The target is a YCII-related domain-containing protein from an Acidobacteriota bacterium.

Target sequence: MPLYLRLLTVSGSPDEVAAATKGHIEQLDRLRVAGQLHLAGEFVNGDGFVEILDVEDRFEAERLTRESPLVERGLTSWFLREWKESGHGR

Starting antibody Fv, numbered sequentially along each chain: VH: QVQLQESGGDLVKPGGSLRLSCAASGFTFSKHRMNWVRQAPGKGLEWLSSILDKKKFINYADSVKGRFTISRDNAKNSLYLQMNSLRAEDTAVYYCARLLDYGDKDDLEDYWGQGTLVTVSS VL: QSALTQPPSASGSPGQSVTISCTGTSSDVGFFDTVSWYQQHPGKAPKLMIYEVSKRASGVPDRFSGSKSGNTASLTVSGLQAEDEADYFCSSLGENSKVVFGGGTKLTVL

Predicted structure:
Amino acid sequence: MPLYLRLLTVSGSPDEVAAATKGHIEQLDRLRVAGQLHLAGEFVNGDGFVEILDVEDRFEAERLTRESPLVERGLTSWFLREWKESGHGR
Amino acid sequence: QVQLQESGGDLVKPGGSLRLSCAASGFTFSKHRMNWVRQAPGKGLEWLSSILDKKKFINYADSVKGRFTISRDNAKNSLYLQMNSLRAEDTAVYYCARLLDYGDKDDLEDYWGQGTLVTVSS
Amino acid sequence: QSALTQPPSASGSPGQSVTISCTGTSSDVGFFDTVSWYQQHPGKAPKLMIYEVSKRASGVPDRFSGSKSGNTASLTVSGLQAEDEADYFCSSLGENSKVVFGGGTKLTVL
Repeated sequence: MPLYLRLLTVSGSPDEVAAATKGHIEQLDRLRVAGQLHLAGEFVNGDGFVEILDVEDRFEAERLTRESPLVERGLTSWFLREWKESGHGR
Repeated sequence: QVQLQESGGDLVKPGGSLRLSCAASGFTFSKHRMNWVRQAPGKGLEWLSSILDKKKFINYADSVKGRFTISRDNAKNSLYLQMNSLRAEDTAVYYCARLLDYGDKDDLEDYWGQGTLVTVSS
Repeated sequence: QSALTQPPSASGSPGQSVTISCTGTSSDVGFFDTVSWYQQHPGKAPKLMIYEVSKRASGVPDRFSGSKSGNTASLTVSGLQAEDEADYFCSSLGENSKVVFGGGTKLTVL
């Protein structure tokens, strides 16, 4: 299936973001179990997340993104782009 | 074979309200994000709003947030724009569009209606 | 409000080439390949010409091409013909799936 880069950039207060991040991590855990999370990481300074979603299409990637508490509560902006691994198997 | 046809453009007074409609055919309407885009006379294009789901996944440009409401009726293959508190600067041709958003890899096309003219004047 | 900057006008003679620029930020043009170009004749709806920076939409002739360098996308129209006289808009599918348009460029064929 295609891969989608999901970039989340923090725009909310640290306390609100911390509260919502628990629910975001729970989403990542569910995606990992379902085989829908190829890679996940965050910026070292804590102001964003970079994730690679393994989903059928961009609409599915967007649905998962809007379901995150970080997005639902307006605490992050988000970008989605189709992505292809270069020189890496899996 | 895809067709989008706007209707409901009219002359209205400032402060008035107007509802635009868009009839869609030739595709599975309920699966696609729909957009309203306007163009003031002699000016460029301004994206106004999009809707993917009836109640969720709605976006507005800041210029119309709070005054305009996008909605859809998937059973009637119809898109709507309710415009309230109209101002002279809302005078424009209003387009219904299915803009390319990469949600369907087999359909890399963009579709626009003919536009409907809204004039806001005393 | 537009976040993408285009020159207000461009011109060329029949048979020549003209390039129209579209400058944005790293977050709409620089990092991602969702720039599109539209052609609009007077009284008509816009027509998609280029998507994903450089891919031609169905039925668009090879003389229309797109490219990107840094935060600037470009539309090049070669072999100019009279019917190419139109307004040209760039757009980007930006953050949160919002669309942003450029201000438009009026192309005159001399």

Every structure and binding outcome here is a computational prediction, and none comes from an experiment.

Could VL N96R cost the binder some of its grip on the target?

Result: Yes, the predicted grip loosens. In the parent sequence, VL N96 in CDR-L3 rests against target W78 and hydrogen-bonds with it, including backbone to backbone. A long, charged arginine may not fit such a close arrangement, though the variant has no reliable pose to confirm that. The swap is dropped.

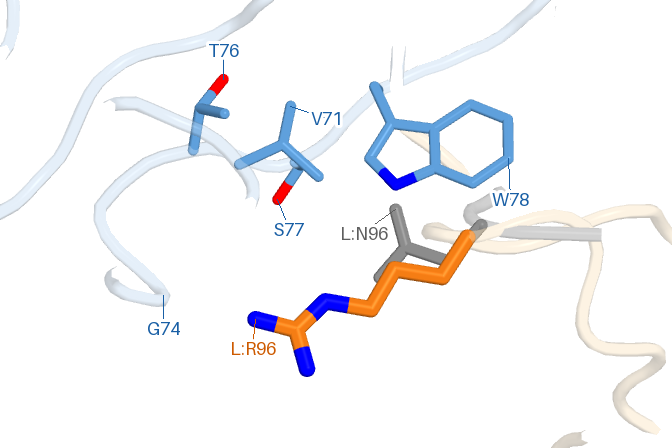
VL N96R, with the old side chain in gray, the new one in orange, and target V71, G74, T76, S77 and W78 in blue. Here and below, any dashes link polar atoms that lie close in one sampled model; the text counts only contacts that most of the models share.

Is VH L52I + VL F32Q likely to harm binding?

Result: Yes, it is predicted to be harmful. VH L52 in CDR-H2 leans on target F59, while VL F32 in CDR-L1 lies across target L5, F79 and R81. Isoleucine branches closer to the backbone than leucine, and glutamine replaces an aromatic ring with a polar amide. Either could spoil the packing, but the new contacts are uncertain. Neither swap is kept.

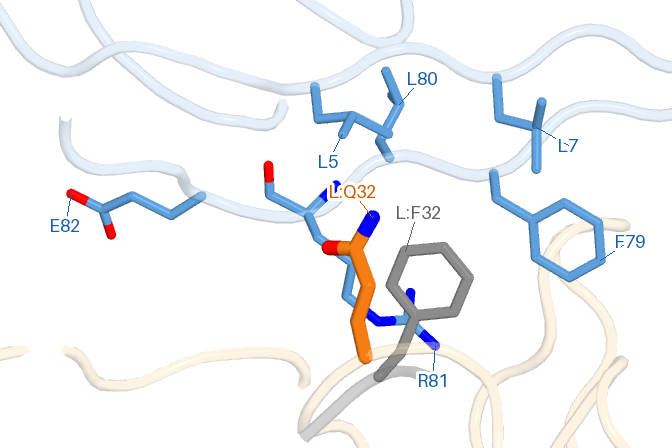
VL F32Q, laid onto the parent's pose, near target L5, L7, F79 and R81.

How's binding affected by VL F32W + VL G94N?

Result: Negatively, in the prediction, so the parent sequence stays. Tryptophan keeps VL position 32 aromatic but needs more room beside target L5, F79 and R81. VL G94 in CDR-L3 only grazes target F79, though glycine's flexibility may help shape the loop. The variant cannot be placed with confidence, and the effects of the swaps cannot be separated.

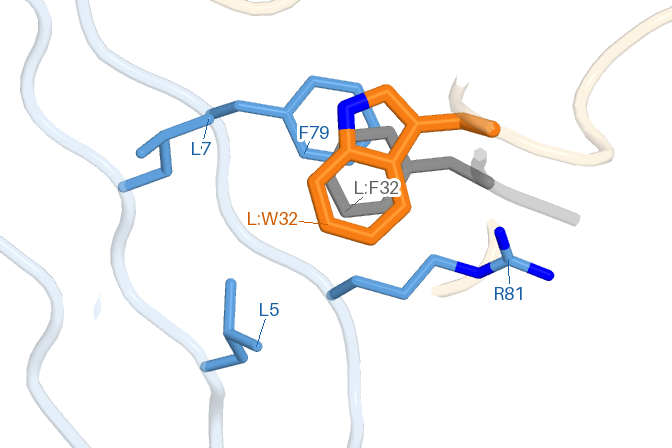
VL F32W beside target L5, L7, F79 and R81.

Would the VH R33W + VL F32E variant outcompete the parent sequence for the target?

Result: No, it would be expected to lose, and it is set aside. VH R33 in CDR-H1 sits near the like charges of target R58 and R66, but also forms a salt bridge with target E62. Tryptophan would give up that bridge along with any repulsion, while glutamate at VL position 32 puts a charge beside the greasy target L5 and F79. Without a dependable pose, both explanations remain guesses.

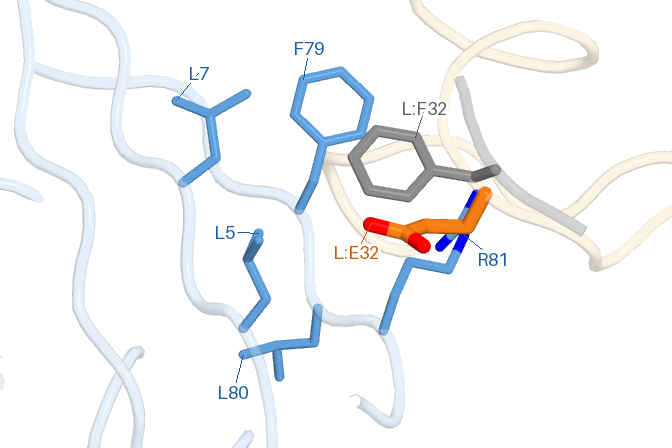
VL F32E, superimposed on the parent's pose, with target L5, L7, F79 and R81.

Could VL N96V + VL S97P loosen the binder's hold?

Result: Yes, the modelled hold weakens, and both swaps are discarded. These CDR-L3 neighbors sit against target W78 in the parent, where VL N96 hydrogen-bonds to it and VL S97 to target R58 and E62. Valine and proline have no polar side-chain groups, and proline also constrains the backbone. Together they may undo this network, although the new geometry is unresolved.

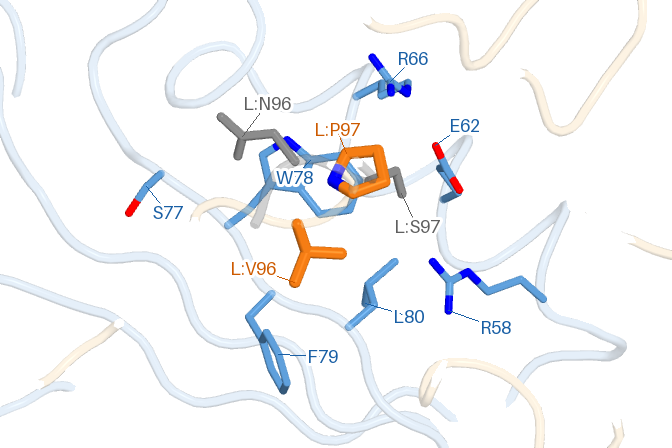
VL N96V + VL S97P among target R58, E62, S77, W78 and F79.

Is VH D101R + VL L93V likely to hurt binding?

Result: Yes, the prediction says it hurts. VH D101 in CDR-H3 contacts target F59, and VL L93 in CDR-L3 just brushes target R58. Turning a negative charge positive near an arginine-rich target helix could be costly, but there is no trustworthy pose, and the shorter valine may contribute too. The parent is unchanged.

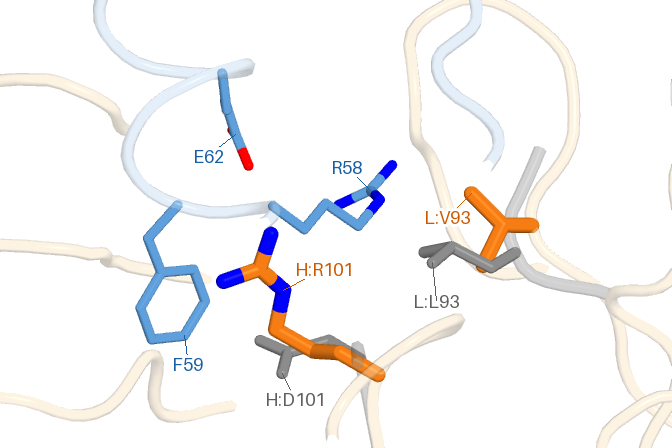
VH D101R + VL L93V, laid onto the parent's pose, with target R58, F59 and E62.

What does VH Y102Q + VL S27D do to binding?

Result: It lowers predicted binding, so neither swap carries forward. VH Y102 in CDR-H3 makes only glancing contact with target Y4 and R58, while VL S27 in CDR-L1 sits against target F79. A charged aspartate may be a poor neighbor for that nonpolar ring. With the variant's placement uncertain, the contacts do not settle the cause.

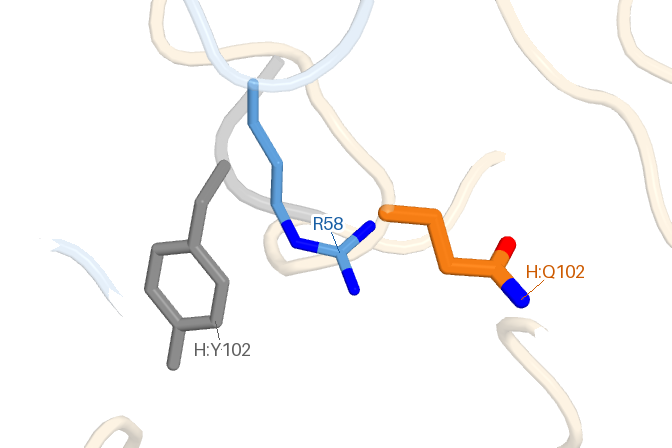
VH Y102Q, overlaid on the parent's pose, beside target R58.

Would VH F57Y + VH D101P + VL N96G beat the parent sequence to the target?

Result: No, it is predicted to lose, and the parent stays. In the parent, VH F57 in CDR-H2 lies against target R63 and R66, a common pairing of an aromatic ring with arginines. Tyrosine preserves the ring, but proline could reshape CDR-H3 near target F59, and glycine removes the side chain beside target W78. No clear pose emerges, and no single swap can be blamed.

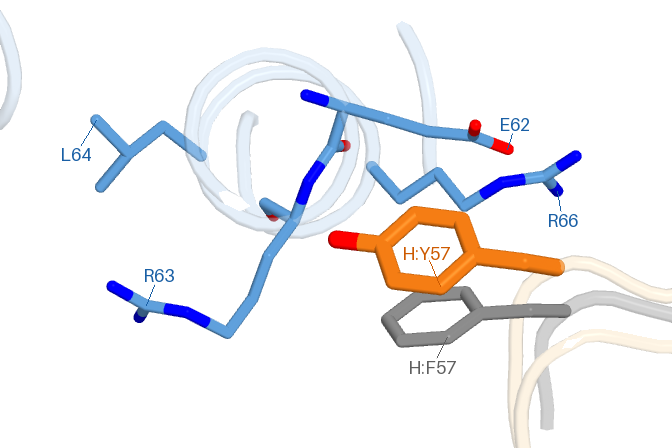
VH F57Y, laid onto the parent's pose, with target E62, R63, L64 and R66.

Could VL E95V cost the binder some grip?

Result: Yes, the computed grip slackens, and the glutamate stays. VL E95 in CDR-L3 rests on target F79, so a hydrophobic replacement might seem a natural fit. Valine is shorter and branched, however, and may lack the reach or disturb the loop. Its own contacts cannot be assigned reliably.

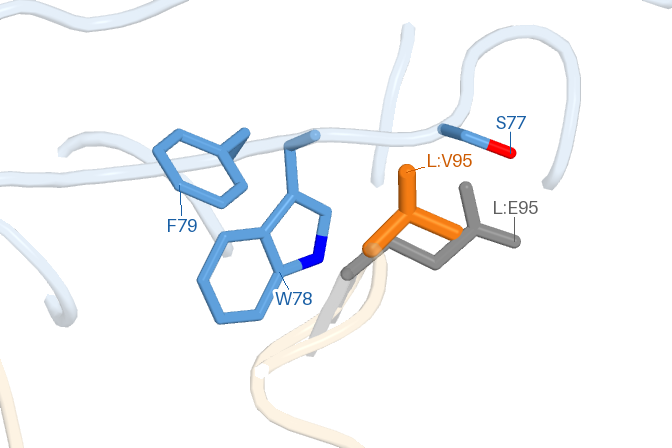
VL E95V next to target S77, W78 and F79.

Is VH D101S likely to be harmful to binding?

Result: Yes, likely harmful by this prediction, and the swap is rejected. This time the aspartate against target F59 changes alone. Serine, like the arginine and proline tried earlier, lacks its shape and negative charge, either of which may suit this positively charged helix. That is an inference, since the variant's pose is uncertain.

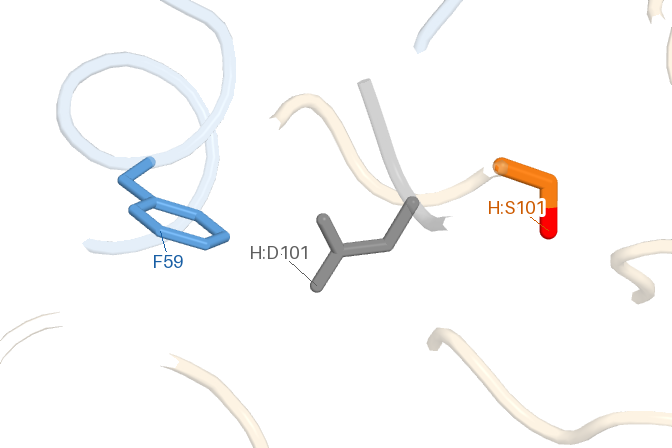
VH D101S, superimposed on the parent's pose, beside target F59.

How's binding affected by VH G103R?

Result: Negatively, as modelled, so the glycine remains. VH G103 in CDR-H3 skims target D57, R58 and F59. Arginine could in principle pair with target D57, but it also brings bulk and a positive charge toward target R58. Crowding or repulsion is plausible, though there is no firm pose to show either.

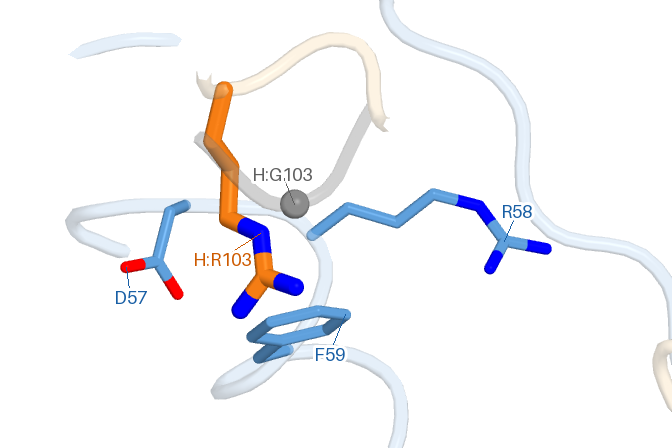
VH G103R, overlaid on the parent's pose, near target D57, R58 and F59.

Would the VL S97D variant outcompete the parent sequence?

Result: Yes, it is predicted to win by a wide margin. Serine at this CDR-L3 position hydrogen-bonds to target R58 and E62. Aspartate instead forms a salt bridge with target R58 and keeps the contact with target W78. It also sits close to the like charge of target E62, but the new pairing apparently outweighs that cost. This variant becomes the parent sequence.

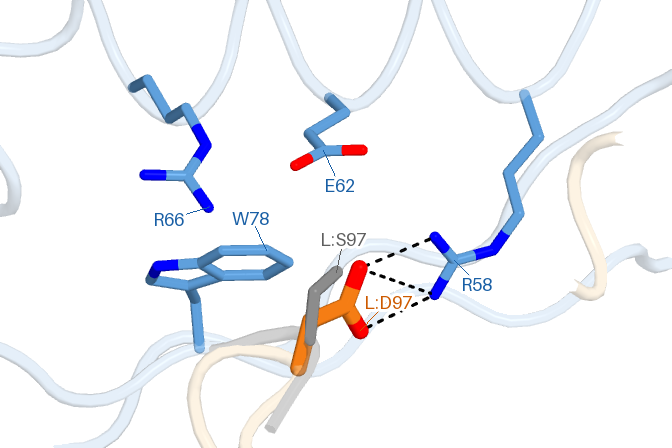
VL S97D with target R58, E62, R66 and W78.

Could VH K56G + VH G103A + VH D104N weaken the binder's grip?

Result: Yes, the predicted grip loosens, and the variant is dropped. VH position 56 in CDR-H2 has no lasting target contact before or after. In CDR-H3, VH A103 now presses against target R58, while VH position 104 loses its light touch on target F59.

Elsewhere, VL F31 gains contact with target L7, but VH D101 leaves target F59 and VH K105 loses its salt bridge to target E82. A shift in CDR-H3 may therefore cost more than the new packing returns.

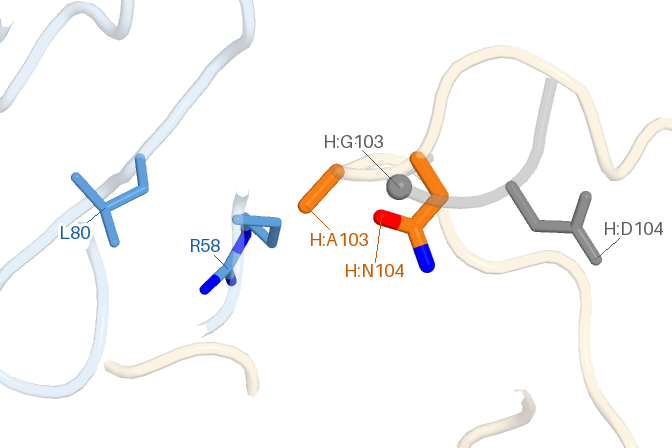
VH G103A + VH D104N, with the parent laid onto the new pose, near target R58 and L80.

Is VH D104N + VL F32M + VL L93K likely to harm binding?

Result: No, it is predicted to be strongly beneficial, and all three swaps enter the parent sequence. VH N104 settles against target F59, which the aspartate only grazed. The flexible VL M32 keeps the phenylalanine's contact with target R81 but gives up target F79. Its CDR-L1 neighbors join in: VL F31 meets target F79 and makes a backbone hydrogen bond to target R81, and VL D33 also contacts that arginine.

VL K93 brings a like charge near target R58, which looks unfavorable, while VH R33 is no longer close to it. A better-seated CDR-L1 may explain the gain, but no swap can take the credit alone.

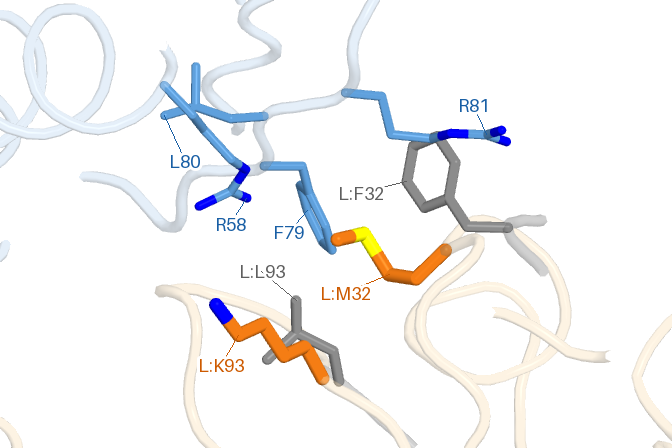
VL F32M + VL L93K with target R58, F79, L80 and R81.

How's binding affected by VH N104S?

Result: It isn't, really; predicted binding is about the same. The shorter serine only just reaches target F59, where asparagine packs against it. This suggests that close contact from VH position 104 adds little in this background. The parent sequence keeps its asparagine.

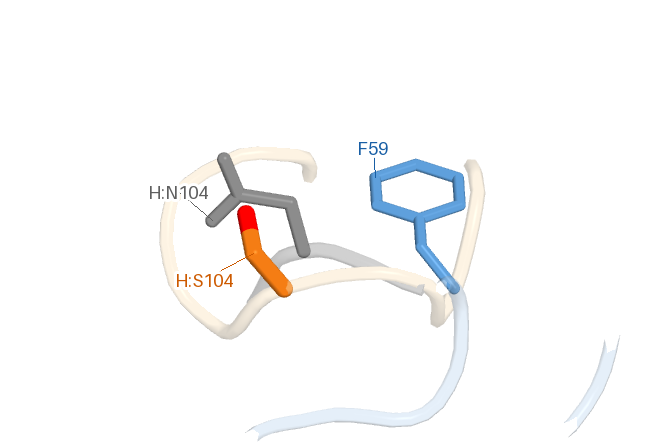
VH N104S beside target F59.

Would VH I58L + VH Y102P outcompete the parent sequence for the target?

Result: Yes, it is expected to, and both swaps are kept. In CDR-H2, VH I58 only brushes target R66, whereas VH L58 makes a backbone hydrogen bond to it, perhaps because leucine lets the main chain sit differently. VH P102 touches target R58 as lightly as the tyrosine did, though proline might stiffen CDR-H3 in a useful shape. Either swap, or both, could be responsible.

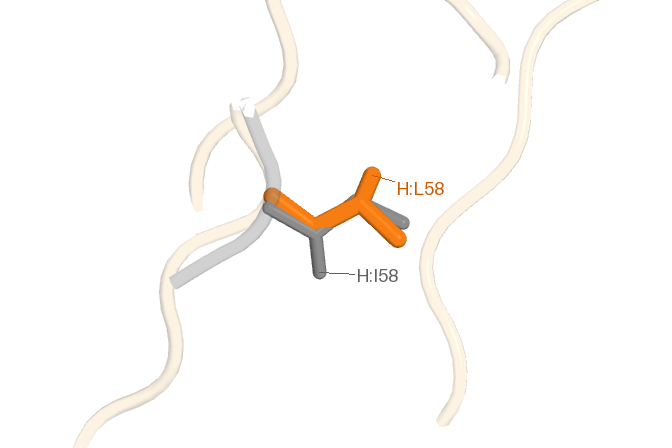
VH I58L, with no target residue close enough to be drawn.

That last variant is the best design overall, with far better predicted binding than the start. It carries VH I58L + VH Y102P + VH D104N + VL F32M + VL L93K + VL S97D.

Final sequence: VH: QVQLQESGGDLVKPGGSLRLSCAASGFTFSKHRMNWVRQAPGKGLEWLSSILDKKKFLNYADSVKGRFTISRDNAKNSLYLQMNSLRAEDTAVYYCARLLDPGNKDDLEDYWGQGTLVTVSS VL: QSALTQPPSASGSPGQSVTISCTGTSSDVGFMDTVSWYQQHPGKAPKLMIYEVSKRASGVPDRFSGSKSGNTASLTVSGLQAEDEADYFCSSKGENDKVVFGGGTKLTVL

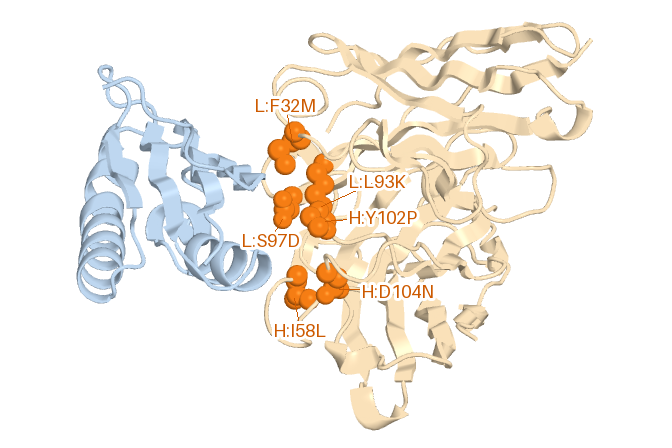
The whole final complex, with the target in pale blue, the binder in pale orange, and side chains that differ from the start as orange spheres.

So what does this target want from a binder? Along its helix, the predictions favor an acidic partner for target R58, supplied by VL D97, the only swap to give a large gain on its own. Around it, the positive VH R33 pairs with target E62, the aromatic VH F57 lies against target R63 and R66, and VH L58 adds a backbone hydrogen bond to target R66. VH L52, D101 and N104 surround target F59. Aspartate is preferred over serine at VH position 101, whereas asparagine and serine do about equally well at 104.

Along the target's strands, the predictions favor keeping the compact, polar VL N96 against target W78, and the long VL E95, which in the final model rests on target F79 and hydrogen-bonds to target S77. The hydrophobic VL F31 and M32 both end up against target F79. Opposite charges complete this side, with VL D33 bridging to target R81 and VH K105 to target E82.

The predictions argue against arginine at VL 96 or VH 103, valine at VL 95 and serine at VH 101, each of which loses as a single swap. Glutamine, glutamate and tryptophan at VL 32 appear only in losing combinations, so that warning is softer. The favored design tolerates some like charges nearby, while preserving the hydrogen bonds to target W78, covering target F59 and F79, and giving target R58 and R81 acidic partners.